Interviewer: The target is a phosphopantetheine-binding protein from Actinomycetes: MRDSSPADTRSHVRNEVAELLGIAAVEIDDDDDLLDHGLDSIRLMMLADRWRADGGPDAMALMADRRISAWADLLR

The starting nanobody, numbered sequentially, is: QVQLVESGGGLVQAGGSLRLSCAASGSSLSIYVVGWYRQAPGKQRDFLAVIATDGVTIYADSVKGRFTISRDNAKNTAYLQMNSLKVEDTAVYYCAAATRSDAQRVYWGQGTQVTVSS

Structure prediction before any mutation:
Amino acid sequence: MRDSSPADTRSHVRNEVAELLGIAAVEIDDDDDLLDHGLDSIRLMMLADRWRADGGPDAMALMADRRISAWADLLR
Amino acid sequence: QVQLVESGGGLVQAGGSLRLSCAASGSSLSIYVVGWYRQAPGKQRDFLAVIATDGVTIYADSVKGRFTISRDNAKNTAYLQMNSLKVEDTAVYYCAAATRSDAQRVYWGQGTQVTVSS
């Protein structure tokens, strides 16, 4: 990831997750377990594929800790 | 660091079943998320399944309903039960592991060959 601030990365992750789940970004707390918001295999694999193109984590890394804050750390 | 060794691969007829094992050493598997992947010649490595430390599982659509990932922390081993095998399942199968605290560091096994004949 290029030199991005933690807040910028977190916002990008939040927005992408909210878009895929079909909910407003404000409905998700950064430390919520994303399975509680309806994240499923299909959406998780879409995110993993999208982020792998930019050197990001795969599905296994995303399942290690399923929170926006954790995913943002992986993308930095 | 954890070391992973896959076993249980081999030749099987289409429609058959096979159970792969992923034996871990050097660390307790209980702190790891464990995944299974496969790679056919000339293709990219494909994700198949993952089991989190809390037991939640995610499967790729191509294997959902046919493959089951499980773990036995007392034996320090994870498994992939493969049913209704198809010729297109032919590949080298890898297990992989990562911890929550360092999820970008993925540990890989050396792989086990699965060949499904018609």
């Amino acid at each position: 990831m290029r030199d991005s601030s933690p807040a910028d990365t977190r916002s990008h992750v939040r927005n992408e997750v909210a878009e895929l789940l079909g909910i407003a970004a404000v409905e998700i707390d950064d430390d919520d377990d994303l399975l509680d918001h309806g994240l499923d295999s299909i959406r998780l694999m879409m995110l993993a594929d999208r982020w792998r193109a930019d050197g990001g984590p795969d599905a296994m890394a995303l399942m290690a800790d399923r929170r926006i804050s954790a995913w943002a750390d992986l993308l930095r | 660091q954890v070391q992973l060794v896959e076993s249980g691969g081999g030749l099987v007829q289409a429609g058959g079943s096979l159970r792969l094992s992923c034996a871990a050493s050097g660390s307790s598997l209980s702190i790891y998320v464990v995944g299974w992947y496969r790679q056919a010649p000339g293709k990219q490595r494909d994700f198949l399944a993952v089991i989190a430390t809390d037991g939640v599982t995610i499967y790729a659509d191509s294997v959902k309903g046919r493959f089951t990932i499980s773990r036995d922390n007392a034996k320090n081993t994870a498994y992939l039960q493969m049913n209704s095998l198809k010729v297109e399942d032919t590949a080298v199968y890898y297990c992989a592991a990562a911890t929550r605290s360092d999820a970008q560091r993925v540990y890989w096994g050396q792989g086990t060959q699965v060949t499904v004949s018609s």

Designer: All structures and binding outcomes here come from computed predictions rather than measurements.

Interviewer: What does Ala103Val do in the binder's CDR3 loop?

Designer: The variant is predicted to bind more tightly and becomes the current lead. Alanine touches only the target's Ala61, while valine also reaches Ala64 and Leu74, probably covering this nonpolar patch better. Elsewhere, binder Ile58 picks up target Met45, and binder Gln104 gives up its packing and backbone hydrogen bond with Leu74.

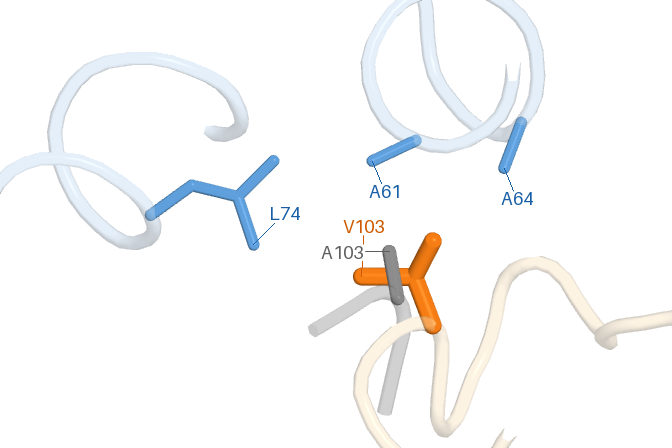
Ala103Val beside Ala61, Ala64 and Leu74, with the old side chain gray, the new one orange and target residues blue. Only one of the repeated predictions is pictured each time, with dashes for its possible hydrogen bonds; only those that persist from model to model count as bonds in the text.

Interviewer: And Arg100Gln with Val103Arg, both in CDR3?

Designer: Predicted binding is much weaker. Gln100 still touches the target's Asp65 but cannot form arginine's salt bridge. Arg103 takes over that bridge, yet leaves target Ala61 and Ala64 and sits near the like charge of Arg67. Relocating the positive charge apparently fails to make up for the combined losses.

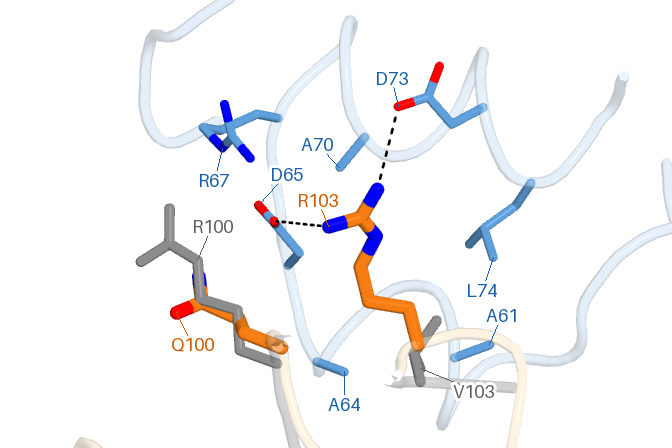
Arg100Gln and Val103Arg, with target residues including Ala61, Ala64, Asp65 and Arg67.

Interviewer: How does Gln104Tyr fare in the same loop?

Designer: It is predicted to bind more weakly. Glutamine only grazes the target's Leu74, whereas tyrosine rests against it. That added contact doesn't explain the decline.

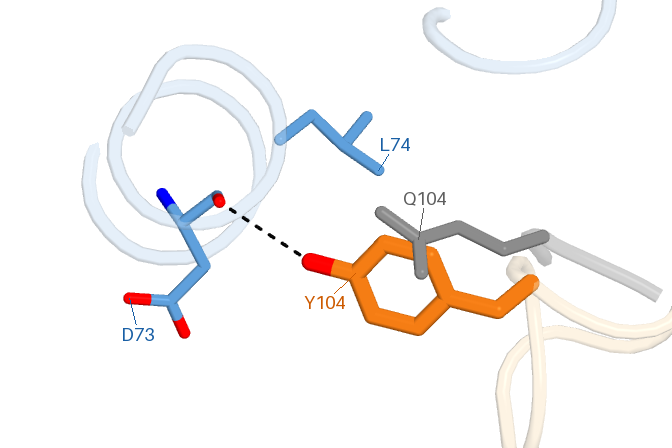
Gln104Tyr near the target's Asp73 and Leu74.

Interviewer: What about Val33Ala in CDR1?

Designer: This variant is predicted to bind far more weakly. Valine lies against the target's Met60 and Ala64, but alanine keeps only Ala64. Binder Val103 also loses target Ala61 and Ala64, so valine's two extra methyl groups seem to support packing beyond their own site.

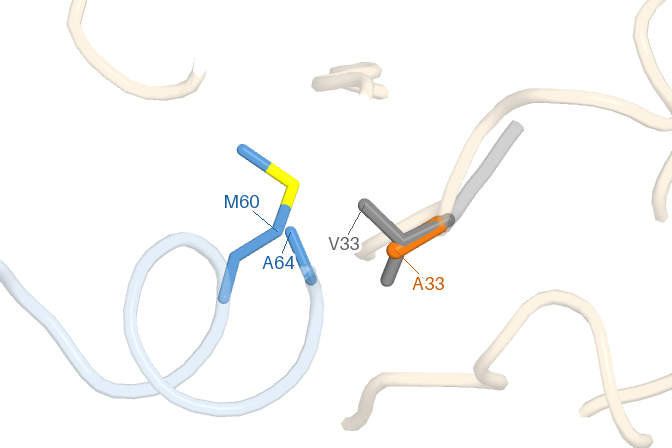
Val33Ala with the target's Met60 and Ala64.

Interviewer: Suppose the replacement is Arg100His.

Designer: Predicted binding falls sharply. No reliable pose emerges, so histidine's contacts are unknown. It is shorter than arginine and mostly uncharged at neutral pH, which plausibly makes it a poor salt-bridge partner for the target's Asp65.

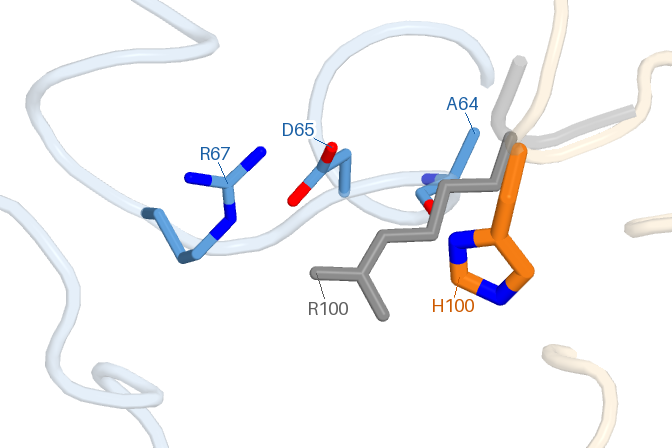
Arg100His with the target's Ala64, Asp65 and Arg67.

Interviewer: What comes of Val56Arg in CDR2 together with Val103Asp?

Designer: The pair is predicted to bind much more weakly, and its placement is uncertain. In the current lead, Val56 contacts the target's Leu35 and Met63, and Val103 contacts Ala61, Ala64 and Leu74. Burying a charge against either nonpolar patch could be costly, but the two effects can't be separated.

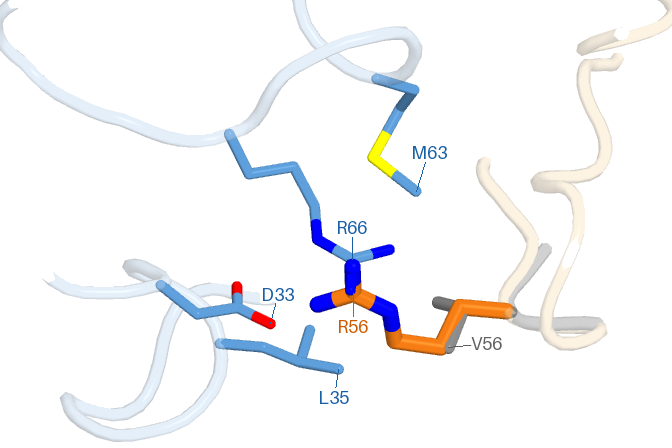
Val56Arg, overlaid on the earlier pose, with the target's Asp33, Leu35, Met63 and Arg66.

Interviewer: And Thr99Ala in CDR3?

Designer: Predicted binding is about the same, so the current lead stays. Threonine just brushes the target's Ala64, and alanine has no consistent contact. Binder Val103 loses target Ala61 without evident cost. Threonine's side chain seems to contribute little.

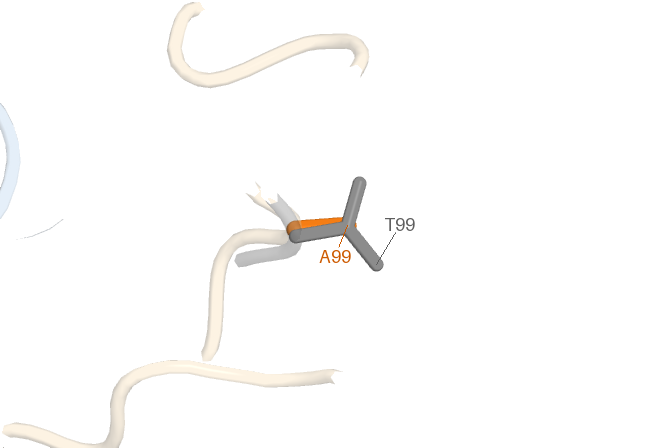
Thr99Ala, with no target residue near enough to be drawn.

Interviewer: How about Ile58Val in CDR2 plus Val106Pro in CDR3?

Designer: This variant is predicted to bind more tightly, and both replacements enter the current lead. The smaller Val58 keeps isoleucine's contacts with the target's Ser41, Leu44, Met45 and Met63. Pro106 has only a glancing contact with target Met60, where valine packed, while binder Gln104 regains Leu74. Proline may steady the loop by restricting its backbone, but neither replacement can be credited alone.

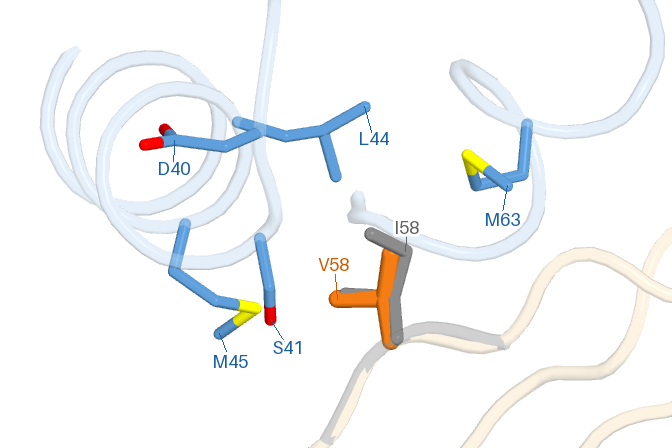
Ile58Val among the target's Ser41, Leu44, Met45 and Met63.

Interviewer: What happens with Ala52Met in CDR2?

Designer: It is predicted to bind far more weakly. Alanine lightly touches the target's Met63 and Arg66, whereas methionine lies against target Asp49 in a different binding pose. The original arrangement probably lacks room for a long side chain here.

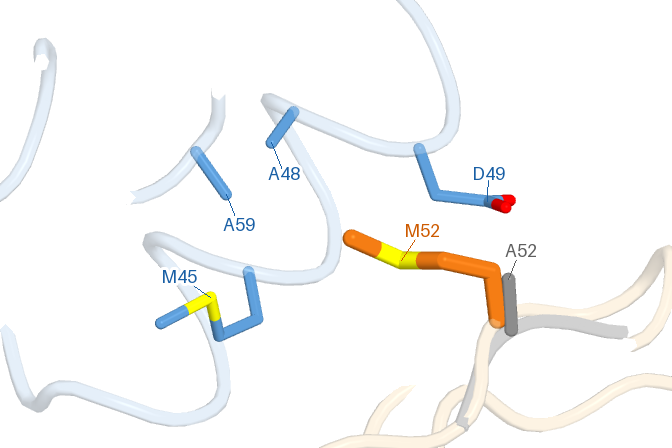
Ala52Met, with the old binder overlaid on the new pose, near the target's Met45, Ala48, Asp49 and Ala59.

Interviewer: And Ala96Val with Arg100Thr, in CDR3?

Designer: Much weaker binding is predicted. Val96 contacts the target's Met60 just as alanine does. Thr100 touches target Ala64 but abandons Asp65, and binder Val103 loses Leu74. The missing salt bridge is a likely cause, consistent with Arg100His, although valine's added bulk may also matter.

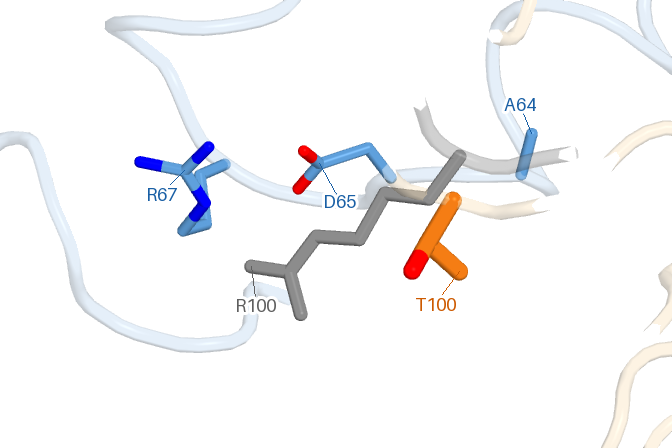
Arg100Thr beside the target's Ala64, Asp65 and Arg67.

Interviewer: What does Ala98Tyr with Arg100Ser do in that loop?

Designer: The variant is predicted to bind much more weakly. Tyr98 settles against the target's Met60 and Ala64, where alanine only skims Met60, but Ser100 holds no lasting contact. Binder Val33 loses Met60, and Val103 loses Ala61 and Ala64. The ring may be crowding out existing packing while the salt bridge also disappears.

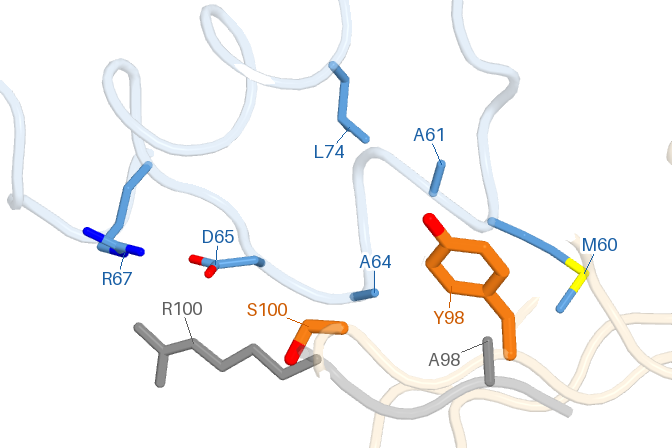
Ala98Tyr and Arg100Ser, with target residues including Met60, Ala64, Asp65 and Arg67.

Interviewer: What about Thr99Arg combined with Gln104Tyr?

Designer: Together they are predicted to bind more tightly, making this the current lead. Tyr104 extends glutamine's contact with the target's Leu74 to Ala61 and Ala64, taking over the patch from binder Val103. Arg99, like threonine, has no stable target contact, while binder Arg100 gains packing with target Arg67.

Gln104Tyr alone lowered predicted binding earlier, when the ring reached only Leu74. Its broader coverage now may depend on Arg99, on the intervening Val58 and Pro106, or on a combination.

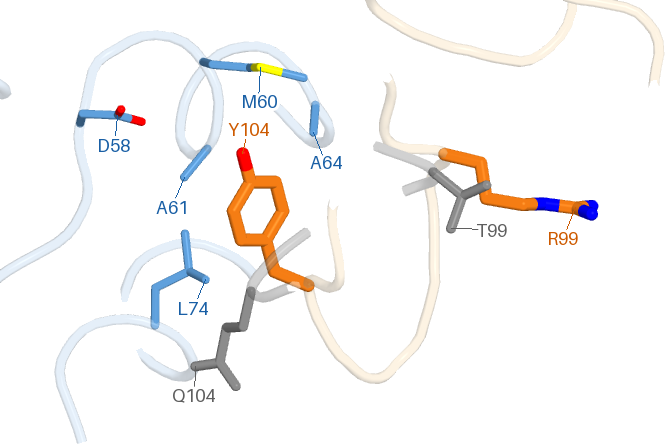
Thr99Arg and Gln104Tyr, with target residues including Met60, Ala61, Ala64 and Leu74.

Interviewer: How does Val56Ala compare?

Designer: Predicted binding is essentially unchanged, and the current lead keeps valine. Alanine makes only faint contact with the target's Leu35, Met63 and Arg66, where valine packs against the first two. Binder Arg100 also stops packing with target Arg67. Those contacts appear dispensable.

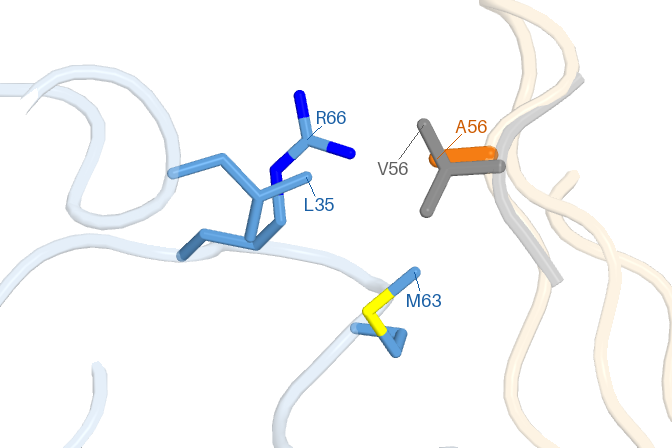
Val56Ala with the target's Leu35, Met63 and Arg66.

Interviewer: And Val56Ser with Tyr104Leu?

Designer: That combination is predicted to bind far more weakly. Ser56 makes the same faint contacts as alanine, while Leu104 keeps only the target's Leu74. Binder Val103 returns to Ala61 and Ala64, binder Tyr59 gains a backbone hydrogen bond to target Ser41, and Arg100 loses its Arg67 packing. Since alanine is tolerated at 56, I suspect the lost ring, though serine's polarity could contribute.

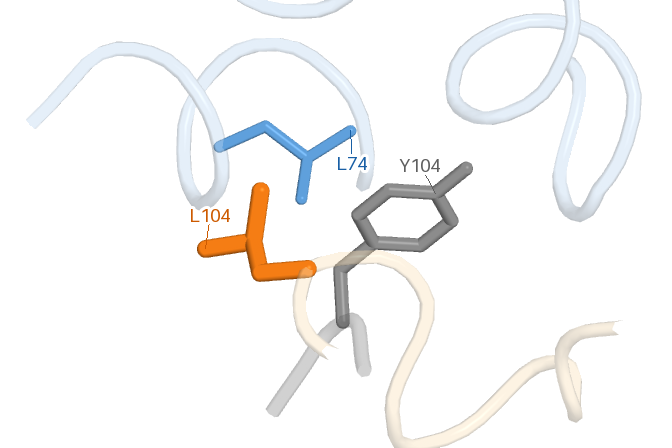
Tyr104Leu near the target's Leu74, with the old binder overlaid on the new pose.

Interviewer: What follows from Asp54Gln in CDR2 alongside Arg100Asn?

Designer: Predicted binding is far weaker, with no dependable pose to inspect. In the current lead, Asp54 pairs with the target's Arg66, and Arg100 with its Asp65. Neutral amides can form neither salt bridge, which probably explains the drop but doesn't reveal how much Asp54 matters by itself.

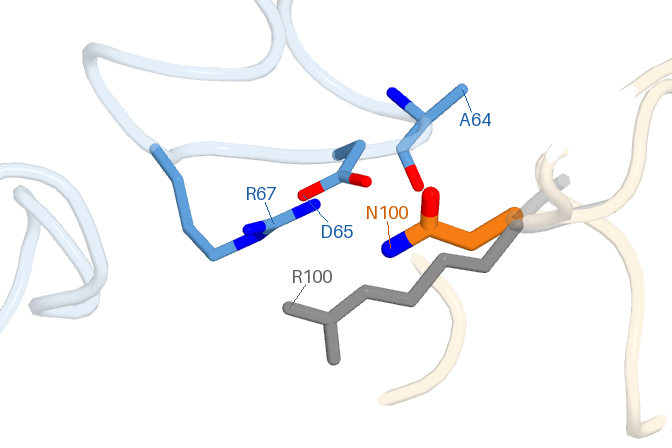
Arg100Asn, overlaid on the earlier pose, with the target's Ala64, Asp65 and Arg67.

Interviewer: And Val50Phe in CDR2 with Tyr104Phe?

Designer: This variant is predicted to bind much more weakly. Phe50 adds the target's Leu44, Met45 and Ala59 to valine's Met60 and Met63, but the pose shifts. Phe104 leaves tyrosine's patch for target Gly56 and Pro57. Despite some new contacts elsewhere, the binder's framework suffers: Tyr37 loses Met60 and its hydrogen bond to target Asp58, and Phe47 loses Ala59. Bulk at 50 may push the binder out of place, though the missing hydroxyl at 104 could also matter.

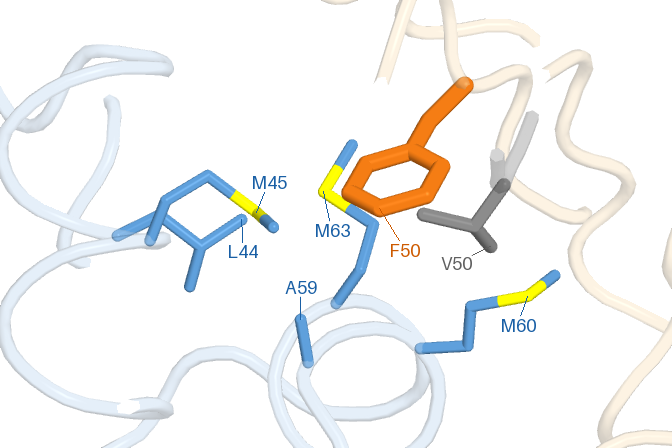
Val50Phe among the target's Leu44, Met45, Ala59, Met60 and Met63.

Interviewer: Which design comes out best overall?

Designer: The current lead, carrying Ile58Val, Thr99Arg, Ala103Val, Gln104Tyr and Val106Pro. It has a confidently modelled interface and is predicted to bind much more tightly than the starting nanobody.

Its sequence is: QVQLVESGGGLVQAGGSLRLSCAASGSSLSIYVVGWYRQAPGKQRDFLAVIATDGVTVYADSVKGRFTISRDNAKNTAYLQMNSLKVEDTAVYYCAAARRSDVYRPYWGQGTQVTVSS

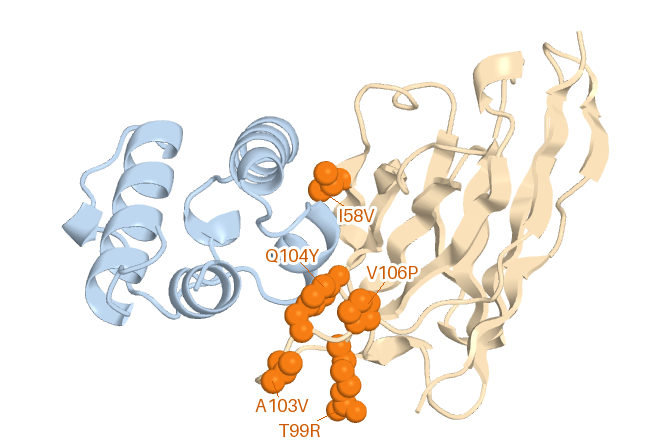
The final complex, with the target pale blue, the binder pale orange and side chains that differ from the start as orange spheres.

Interviewer: What does this target want from a binder?

Designer: The predictions favor compact nonpolar side chains against its helical surface: binder Val33, Val50 and Ala96 around target Met60, and Val58 against Leu44, Met45 and Met63. In the framework, Phe47 covers target Met45 and Ala59, and Tyr37 hydrogen-bonds to Asp58. The target's Ala61, Ala64 and Leu74 suit nonpolar cover, from Val103 or, in the final loop context, Tyr104.

The target's charged loop favors complementary partners. Binder Arg100 pairs with Asp65, and every variant replacing it is predicted to bind much more weakly. Binder Asp54 pairs with Arg66, though its individual importance is less certain.

Binder position 56 tolerates alanine, as did 99 in an earlier lead. The predictions argue against shrinking Val33, enlarging Ala52 or neutralizing Arg100. Less firmly, because the evidence comes from paired replacements, they disfavor large rings at 50 and 98, charges against the nonpolar patches, and giving up Tyr104 once it covers its patch.